Interviewer: What is the target, and where is its site?

Designer: It is the protein with UniProt accession A7UA95, possibly just one domain of it, and the site lies on its helices. All structures and binding effects here are computed, not measured.

Interviewer: The target sequence is: ASLSLLSISDLVPDLQFIFFWMSNAIEILYFIQQKSPAYMQTIELMDDKAGSKESLLSATISANEEAMTILEEVIMYTFQQCVYYITKTLYVVLPGLLDCNPFGTEPSSEQCRRAAGVCVCAVCVMPEAVRRVVSVFQTTSDLLQQYQVHSEIQSQMFAYLFFFTNVSLFNQLIDKGPARGWFQRSRVLQIQASVKILLDWAKGAGHNHLAQKFFAKFCSTVTILASPPQQLSQMSWKALCAEHPSLKPVQLHRILTQYQLMAELGPLPIWQPSSEDEAYIYRTVDLLESFENH

The starting minibinder, of 86 residues, is: SDEAERMAEDARRMIEEAQRLAEQGNHEEAIRLLTEAAEIAARSGDPYLIAKVALEAIVIALQTGDEDVFRRAAEALRRAEELMRS

A model of the two together, with the target as the first chain:
Amino acid sequence: ASLSLLSISDLVPDLQFIFFWMSNAIEILYFIQQKSPAYMQTIELMDDKAGSKESLLSATISANEEAMTILEEVIMYTFQQCVYYITKTLYVVLPGLLDCNPFGTEPSSEQCRRAAGVCVCAVCVMPEAVRRVVSVFQTTSDLLQQYQVHSEIQSQMFAYLFFFTNVSLFNQLIDKGPARGWFQRSRVLQIQASVKILLDWAKGAGHNHLAQKFFAKFCSTVTILASPPQQLSQMSWKALCAEHPSLKPVQLHRILTQYQLMAELGPLPIWQPSSEDEAYIYRTVDLLESFENH
Amino acid sequence: SDEAERMAEDARRMIEEAQRLAEQGNHEEAIRLLTEAAEIAARSGDPYLIAKVALEAIVIALQTGDEDVFRRAAEALRRAEELMRS
């Protein structure tokens, strides 16, 4: 039933349920951590000639540790459940970023009204595909704020959502890009504009540093593909590796190969991989990234 | 003190058995045991025991989508928090 629902809004009741419990568990964990040192000190100050004080202290430490372990498990489980539901929606909506045209979409009347003082056609013309992705991030942000989830947990959640977005878009581009025409320069510029809308959202929401760190591989890919041939053909393999450390040598090599095909460039000596990277490329057959990461 | 320690040990055994049942997919039996453990925890007045049982029930409620179990566990957890604050 939930898989048939492609809108994040249809998942909100389930997410509210899970966020409520995650927030409660976090608050109780914080409470125990704050109270535990004072309680232990109170026990140590007790007058006890029979030595039962040591037994009480040991039992109290054990109960505290057991309670904190359970709370940590609940926090981890509820976090994983939130991520599961949110990423199921993202998986469905993210491919639309690769196919949409942000330059030709009719403006949203509500967004134009909200941005009236700085309304530019590009801002007013948010494609439905981009709106669906941004809506997932915005709804997540709204729920985290509504339930006052601790800021470090919020950061971990957005870090994972940007990581998931990065892997999903990169894998789709590498796997399906040749057949779908996504390496054509006009299409890459459209993708770049769509990605910029999401990055602007991240900056406005206070998550720019997370997006920069965890969305780097796809953004680097688009940056390379969008570069003018005159500019890119002057950059050596070593310079490109240094500029784009998020890309593995085999991935950079594939991206440059696709660029050469679409820009109708022959092999360029300046793009020859180093001897070390060349050996790695010959041994490495897997271009795609794994969703299973920290 | 002897009564309280016995109640805590009984609840702990029920929690461990409920965890085993949940791992085997027998969520109905797990919930039944946790309901019994919750009654013991409530009688004990020990906020840490009450919280422990409630949190285990929440894990199962999340796995099964059982809103009634979740609601009851939420009330127990809130009561435990109130006791810890006093």

What would you expect Phe70Ile to do to its binding?

Designer: Probably nothing. With either side chain at this position in binder helix 4, no reliable binding arrangement emerges. The starting design stays.

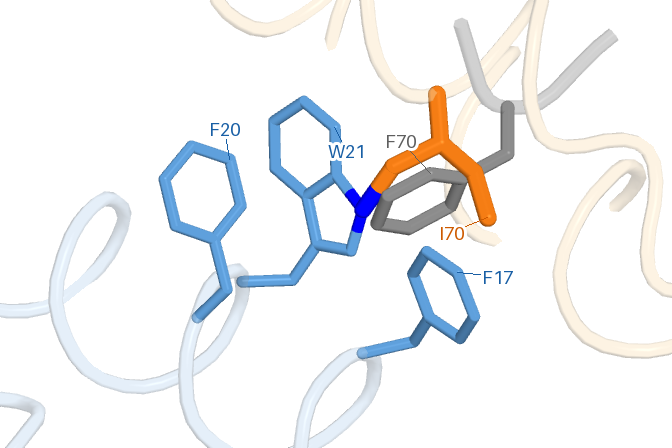
Phe70Ile, with the old side chain gray, the new one orange, and target Phe17, Phe20 and Trp21 blue. Throughout, dashed lines are the polar contacts of just the one model drawn; only those that persist from model to model count as bonds in the text.

Interviewer: How does Thr35Leu/Ala76Val/Leu77Phe affect affinity?

Designer: Predicted affinity stays equally poor. Extra hydrophobic bulk in binder helices 2 and 4 still yields no convincing complex, so the mutant is dropped.

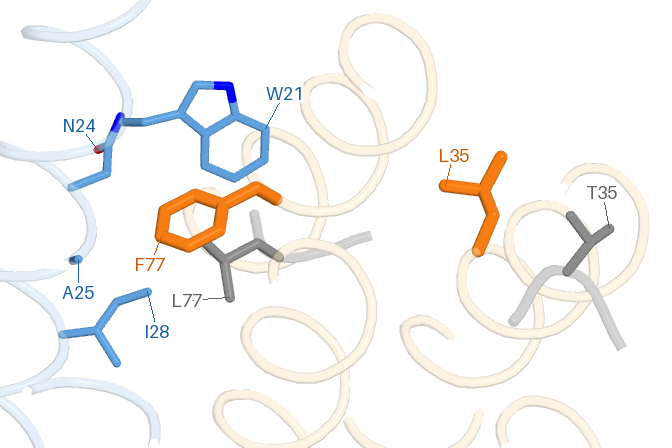
Leu77Phe and Thr35Leu, with target Trp21, Asn24, Ala25 and Ile28.

Interviewer: Claim: Phe70Leu/Ala74Glu/Ala76Ile/Glu81Lys binds better than the start. Agree or disagree?

Designer: Agree, it is predicted to bind far better and becomes the best design so far. Binder helix 4 now has a defined place. Its Leu70 rests against target Phe17 and Trp21, and its Glu74 against that same tryptophan. Binder Lys81 hydrogen-bonds to target Asn24 and forms a salt bridge with target Glu27, while binder Ile76 makes no lasting contact.

The charge reversal at 81 plausibly turns repulsion into attraction, but the mutations arrive together, so none can take the credit.

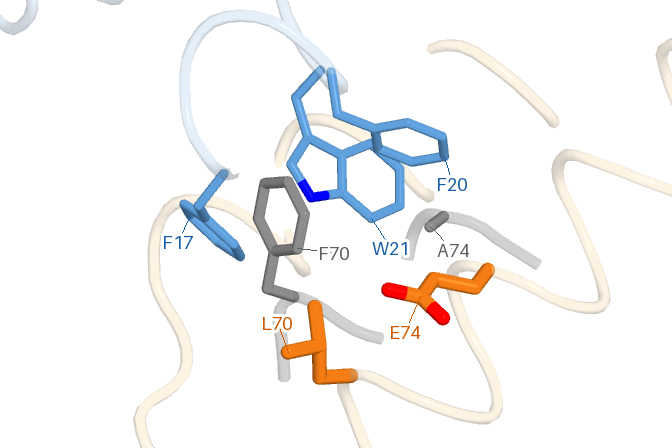
Phe70Leu and Ala74Glu, with target Phe17, Phe20 and Trp21.

Interviewer: What would Thr35Leu/Glu56Thr/Leu70Met/Ile76Val do to binding?

Designer: Probably strengthen it, and all four carry forward. Their own contacts hardly explain why. Positions 35 and 76 remain off the interface, Thr56 loses the glutamate's faint touch on target Ile70, and Met70 only grazes target Trp21, giving up Phe17.

Elsewhere, binder Ile50, Lys52 and Leu55 gain packing against target Phe31, Ala67 and Ile28, respectively, while binder Ala51 and Leu77 lose target Phe31 and Phe20. Binder helix 3 may be settling into a better position.

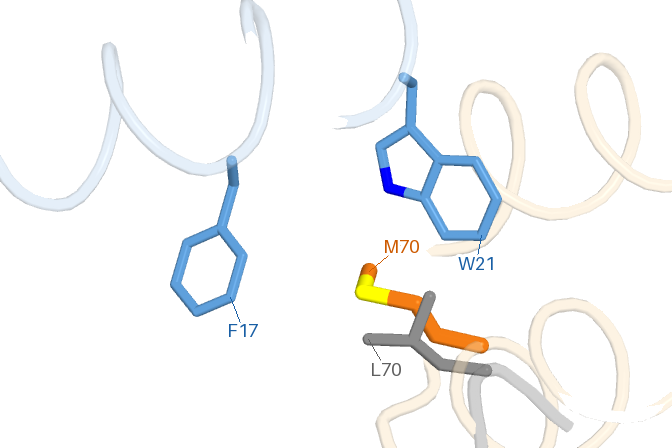
Leu70Met, with target Phe17 and Trp21.

Interviewer: Evaluate the effect of Ala38Val/Leu55Ile on affinity.

Designer: Predicted affinity decreases, so neither is kept. Like the leucine, binder Ile55 meets target Ala67, Ile70 and Leu71, but it misses Ile28, perhaps because isoleucine branches closer to the backbone. Position 38 has no stable target contact either way, though valine could crowd the binder's own fold. This pair cannot separate those explanations.

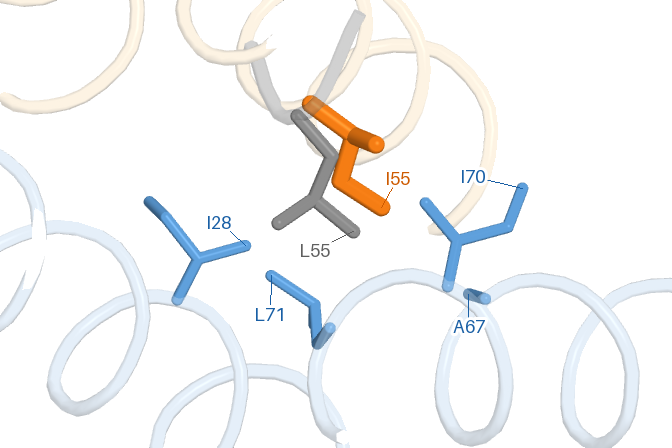
Leu55Ile, with target Ile28, Ala67, Ile70 and Leu71.

Interviewer: Claim: Ala54Gly beats the best design so far. Do you agree?

Designer: No, modelled binding is about equal, and alanine stays. Removing its methyl group reduces packing against target Ile28 to a graze, which suggests this contact contributes little.

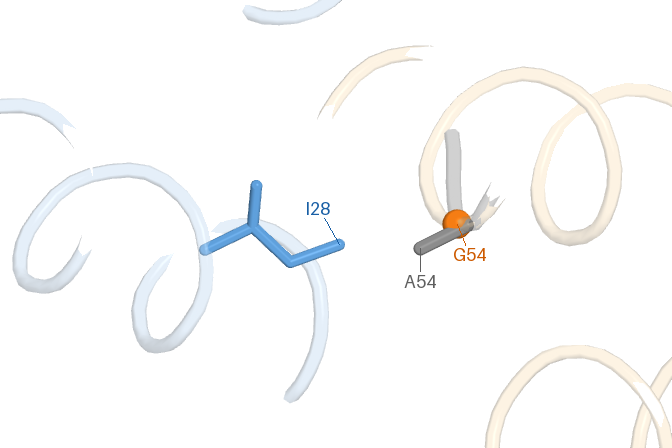
Ala54Gly, with target Ile28.

Interviewer: What do you expect from Ala57Ser/Met70Ile?

Designer: Probably no change in binding, so it is set aside. Binder Ile70 trades methionine's light touch on target Trp21 for packing against Phe17, while neither alanine nor serine at 57 engages the target. Contacts also appear elsewhere, including binder Ala51 with target Phe31, without a net benefit.

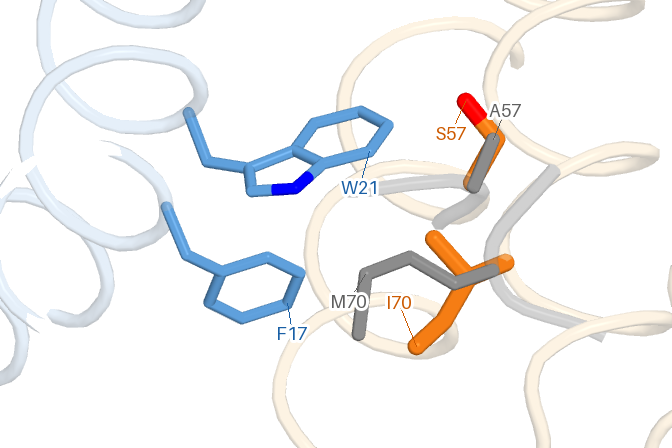
Met70Ile and Ala57Ser, with target Phe17 and Trp21.

Interviewer: How does affinity respond to Glu16Arg/Ile50Leu/Ala51Val?

Designer: There is no discernible predicted effect, and nothing carries forward. Binder Ala51 touches only target Ile32, whereas the larger valine also reaches Ile28 and Phe31. However, binder Leu50 loses the isoleucine's contact with that phenylalanine, so gains and losses may cancel. Position 16 stays off the interface.

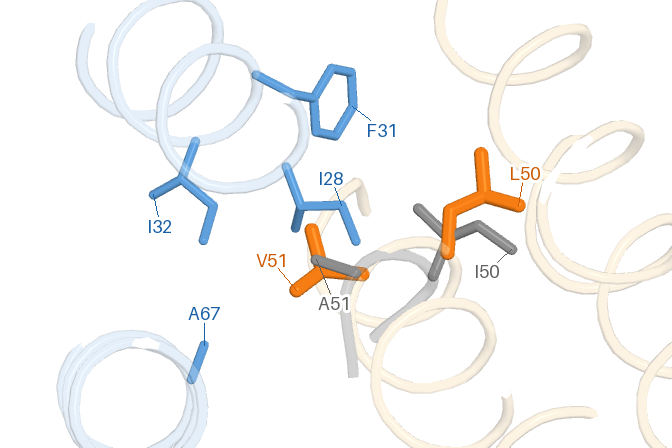
Ala51Val and Ile50Leu, with target Ile28, Phe31, Ile32 and Ala67.

Interviewer: Claim: Met7Ile/Glu9Ile/Arg12Lys/Ala51Val/Met70Ile is a better binder. Agree or disagree?

Designer: Agree, though the predicted gain is slight. It becomes the best design so far. Binder Val51 again extends from target Ile32 to Ile28 and Phe31, and position 70 again moves from target Trp21 to Phe17. Binder Tyr48 gains a hydrogen bond to target Asn64, while binder Lys52 leaves target Ala67.

Fuller hydrophobic packing may help, but the helix 1 mutations cannot be discounted, even without lasting target contacts.

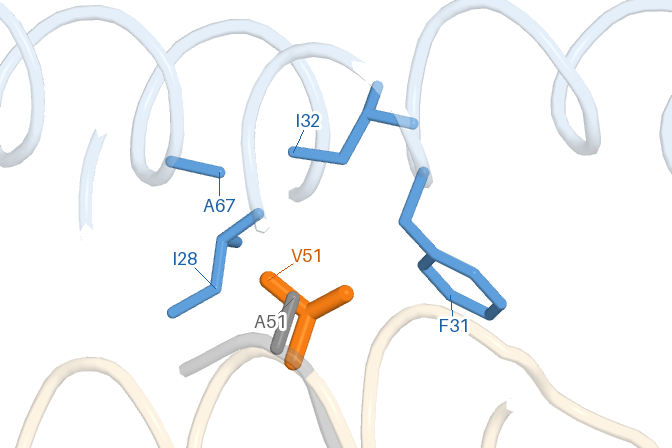
Ala51Val, with target Ile28, Phe31, Ile32 and Ala67.

Interviewer: What would Ile7Met/Lys12Arg/Leu55Ile do to binding, if anything?

Designer: Probably nothing, so the design is unchanged. The restored helix 1 residues remain outside the interface. Binder Ile55 loses target Ile28, but binder Met84 picks it up and binder Leu62 reaches target Phe17, possibly compensating.

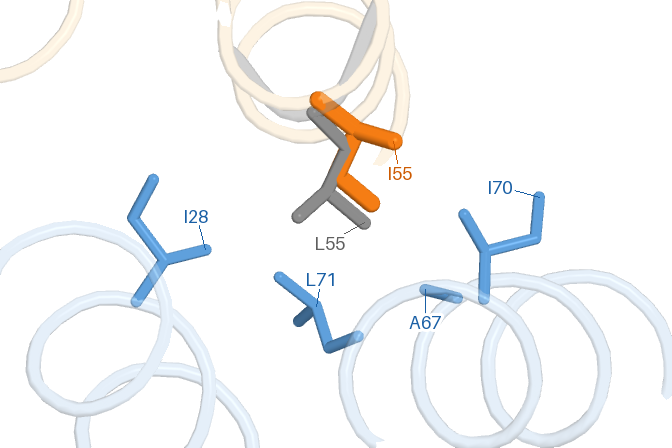
Leu55Ile, with target Ile28, Ala67, Ile70 and Leu71.

Interviewer: Evaluate Ile50Leu/Leu55Ile.

Designer: Computed affinity is about the same, and the pair is not kept. Position 50 now has no persistent target contact with either side chain. Target Ile28 again passes from binder residue 55 to binder Met84, and binder Lys52 loses its salt bridge to target Glu66.

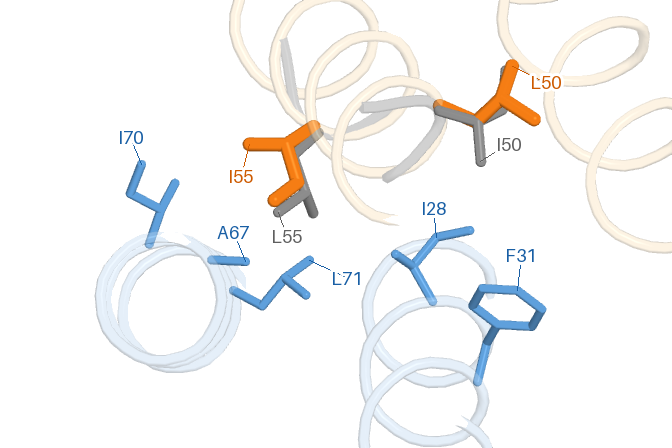
Leu55Ile and Ile50Leu, with target Ile28, Phe31, Ala67, Ile70 and Leu71.

Interviewer: Claim: Leu55Ile/Arg85Tyr improves on the best design so far. Do you agree?

Designer: No, predicted binding is about equal, so both are dropped. Binder Ile55 again misses target Ile28. At 85, arginine's salt bridge to target Glu27 becomes a tyrosine hydrogen bond, and the ring lies against target Phe31. That may be an even trade of charge attraction for packing.

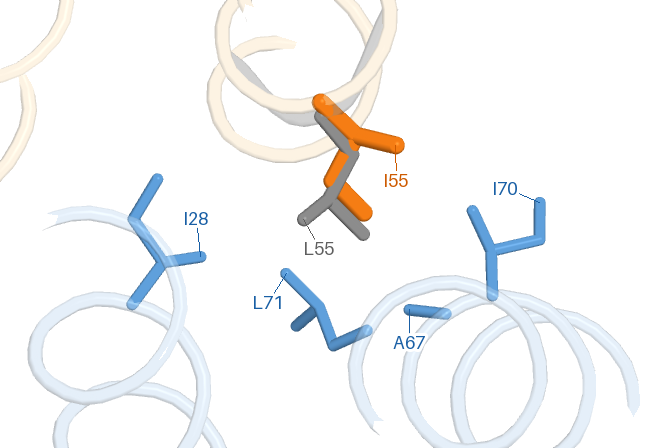
Leu55Ile, with target Ile28, Ala67, Ile70 and Leu71.

Interviewer: What would you expect Ala61His/Lys81Asn to do to binding?

Designer: Probably weaken it greatly, so it is rejected. Binder Ala61 sits against target Trp21; histidine keeps that contact, hydrogen-bonds to it and reaches target Phe17. Binder Asn81 retains the hydrogen bond to target Asn24 but loses lysine's packing and salt bridge with Glu27. Binder Ile58 also leaves target Asn24 and Ala25.

The missing charge could be responsible, as could a bulky polar ring wedged into a hydrophobic patch. Neither mutation is tested alone.

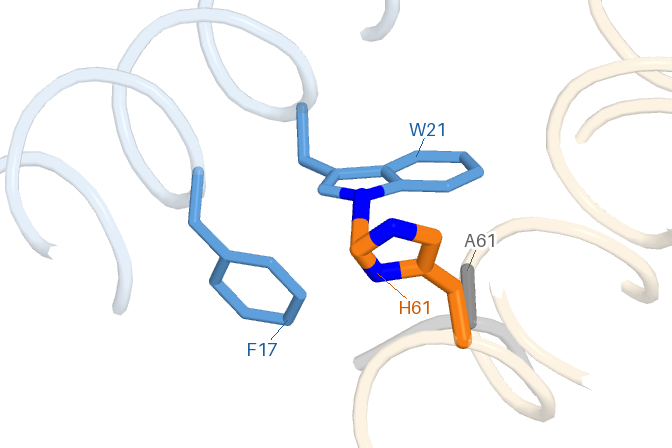
Ala61His, with target Phe17 and Trp21.

Interviewer: How does Ile9Leu/Gly45Asn/Leu55Ile affect affinity?

Designer: Predicted affinity increases slightly, making this the best design so far. The contacts don't explain it. Position 9 stays off the interface, loop residue 45 brushes target Tyr39 before and after, and binder Ile55 keeps target Ala67, Ile70 and Leu71 while losing Ile28. Binder Val51 loses that contact too.

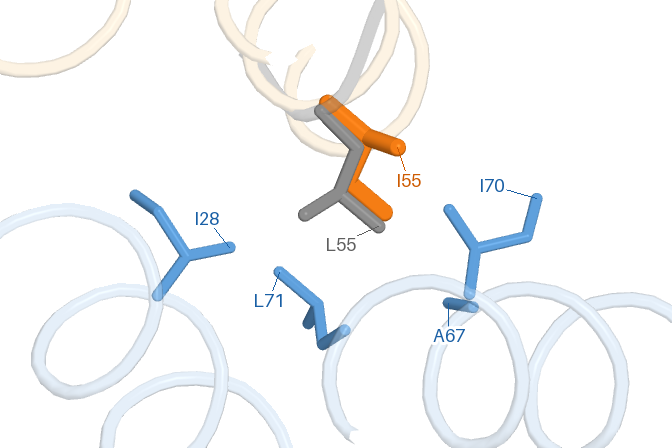
Leu55Ile, with target Ile28, Ala67, Ile70 and Leu71.

Interviewer: Claim: Ala57Val makes a better binder. Agree or disagree?

Designer: Disagree; predicted binding is about equal, and alanine stays. Valine turns a glancing contact with target Trp21 into real packing, and binder residues 46 to 48 gain contacts. Binder Arg85, however, loses its salt bridge to target Glu27, perhaps offsetting this.

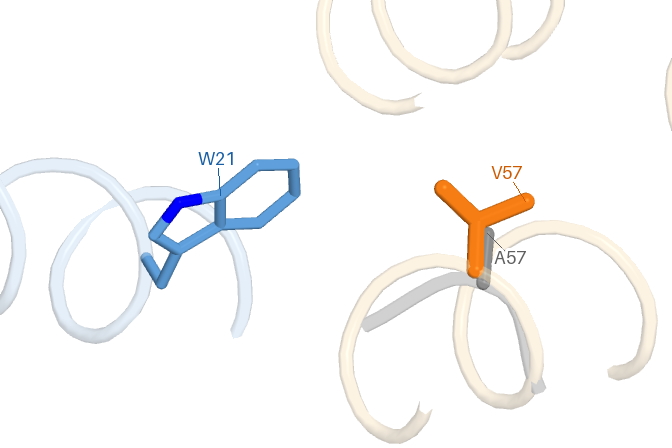
Ala57Val, with target Trp21.

Interviewer: Which design is best overall?

Designer: The one that adds Ile9Leu/Gly45Asn/Leu55Ile. It has a confidently modelled interface and is predicted to bind far better than the start. Its sequence is: SDEAERIALDAKRMIEEAQRLAEQGNHEEAIRLLLEAAEIAARSNDPYLIVKVAITAIVIALQTGDEDVIRRAEEVLRRAKELMRS

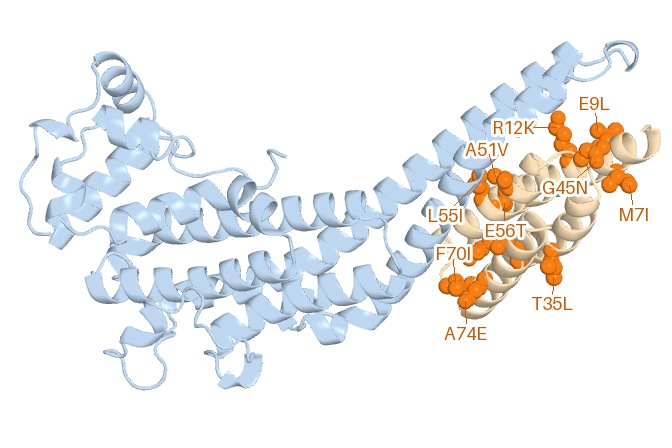
The final complex, with the target pale blue, the binder pale orange, and side chains that differ from the start as orange spheres.

Interviewer: What does this target want from a binder?

Designer: The predictions favor a hydrophobic face on binder helices 3 and 4, flanked by polar contacts. Aliphatic side chains suit the middle: valine at 51 against target Phe31 and Ile32, and leucine or isoleucine at 55 against target Ala67, Ile70 and Leu71. Binder Ile58, Ala61, Leu62, Ile70 and Leu77, along with Glu74, cover the target's aromatic patch of Phe17, Phe20 and Trp21.

On one flank, binder Tyr48 lies against target Tyr39 and hydrogen-bonds to target Ser36 and Asn64. On the other, positive binder Lys81 and Arg85 pair with target Glu27, though tyrosine appears tolerated at 85.

The predictions argue most strongly against combining histidine at 61 with neutral asparagine at 81, and also disfavor Ala38Val/Leu55Ile. They give little reason to pursue extra packing for its own sake, since added contacts often leave expected binding unchanged.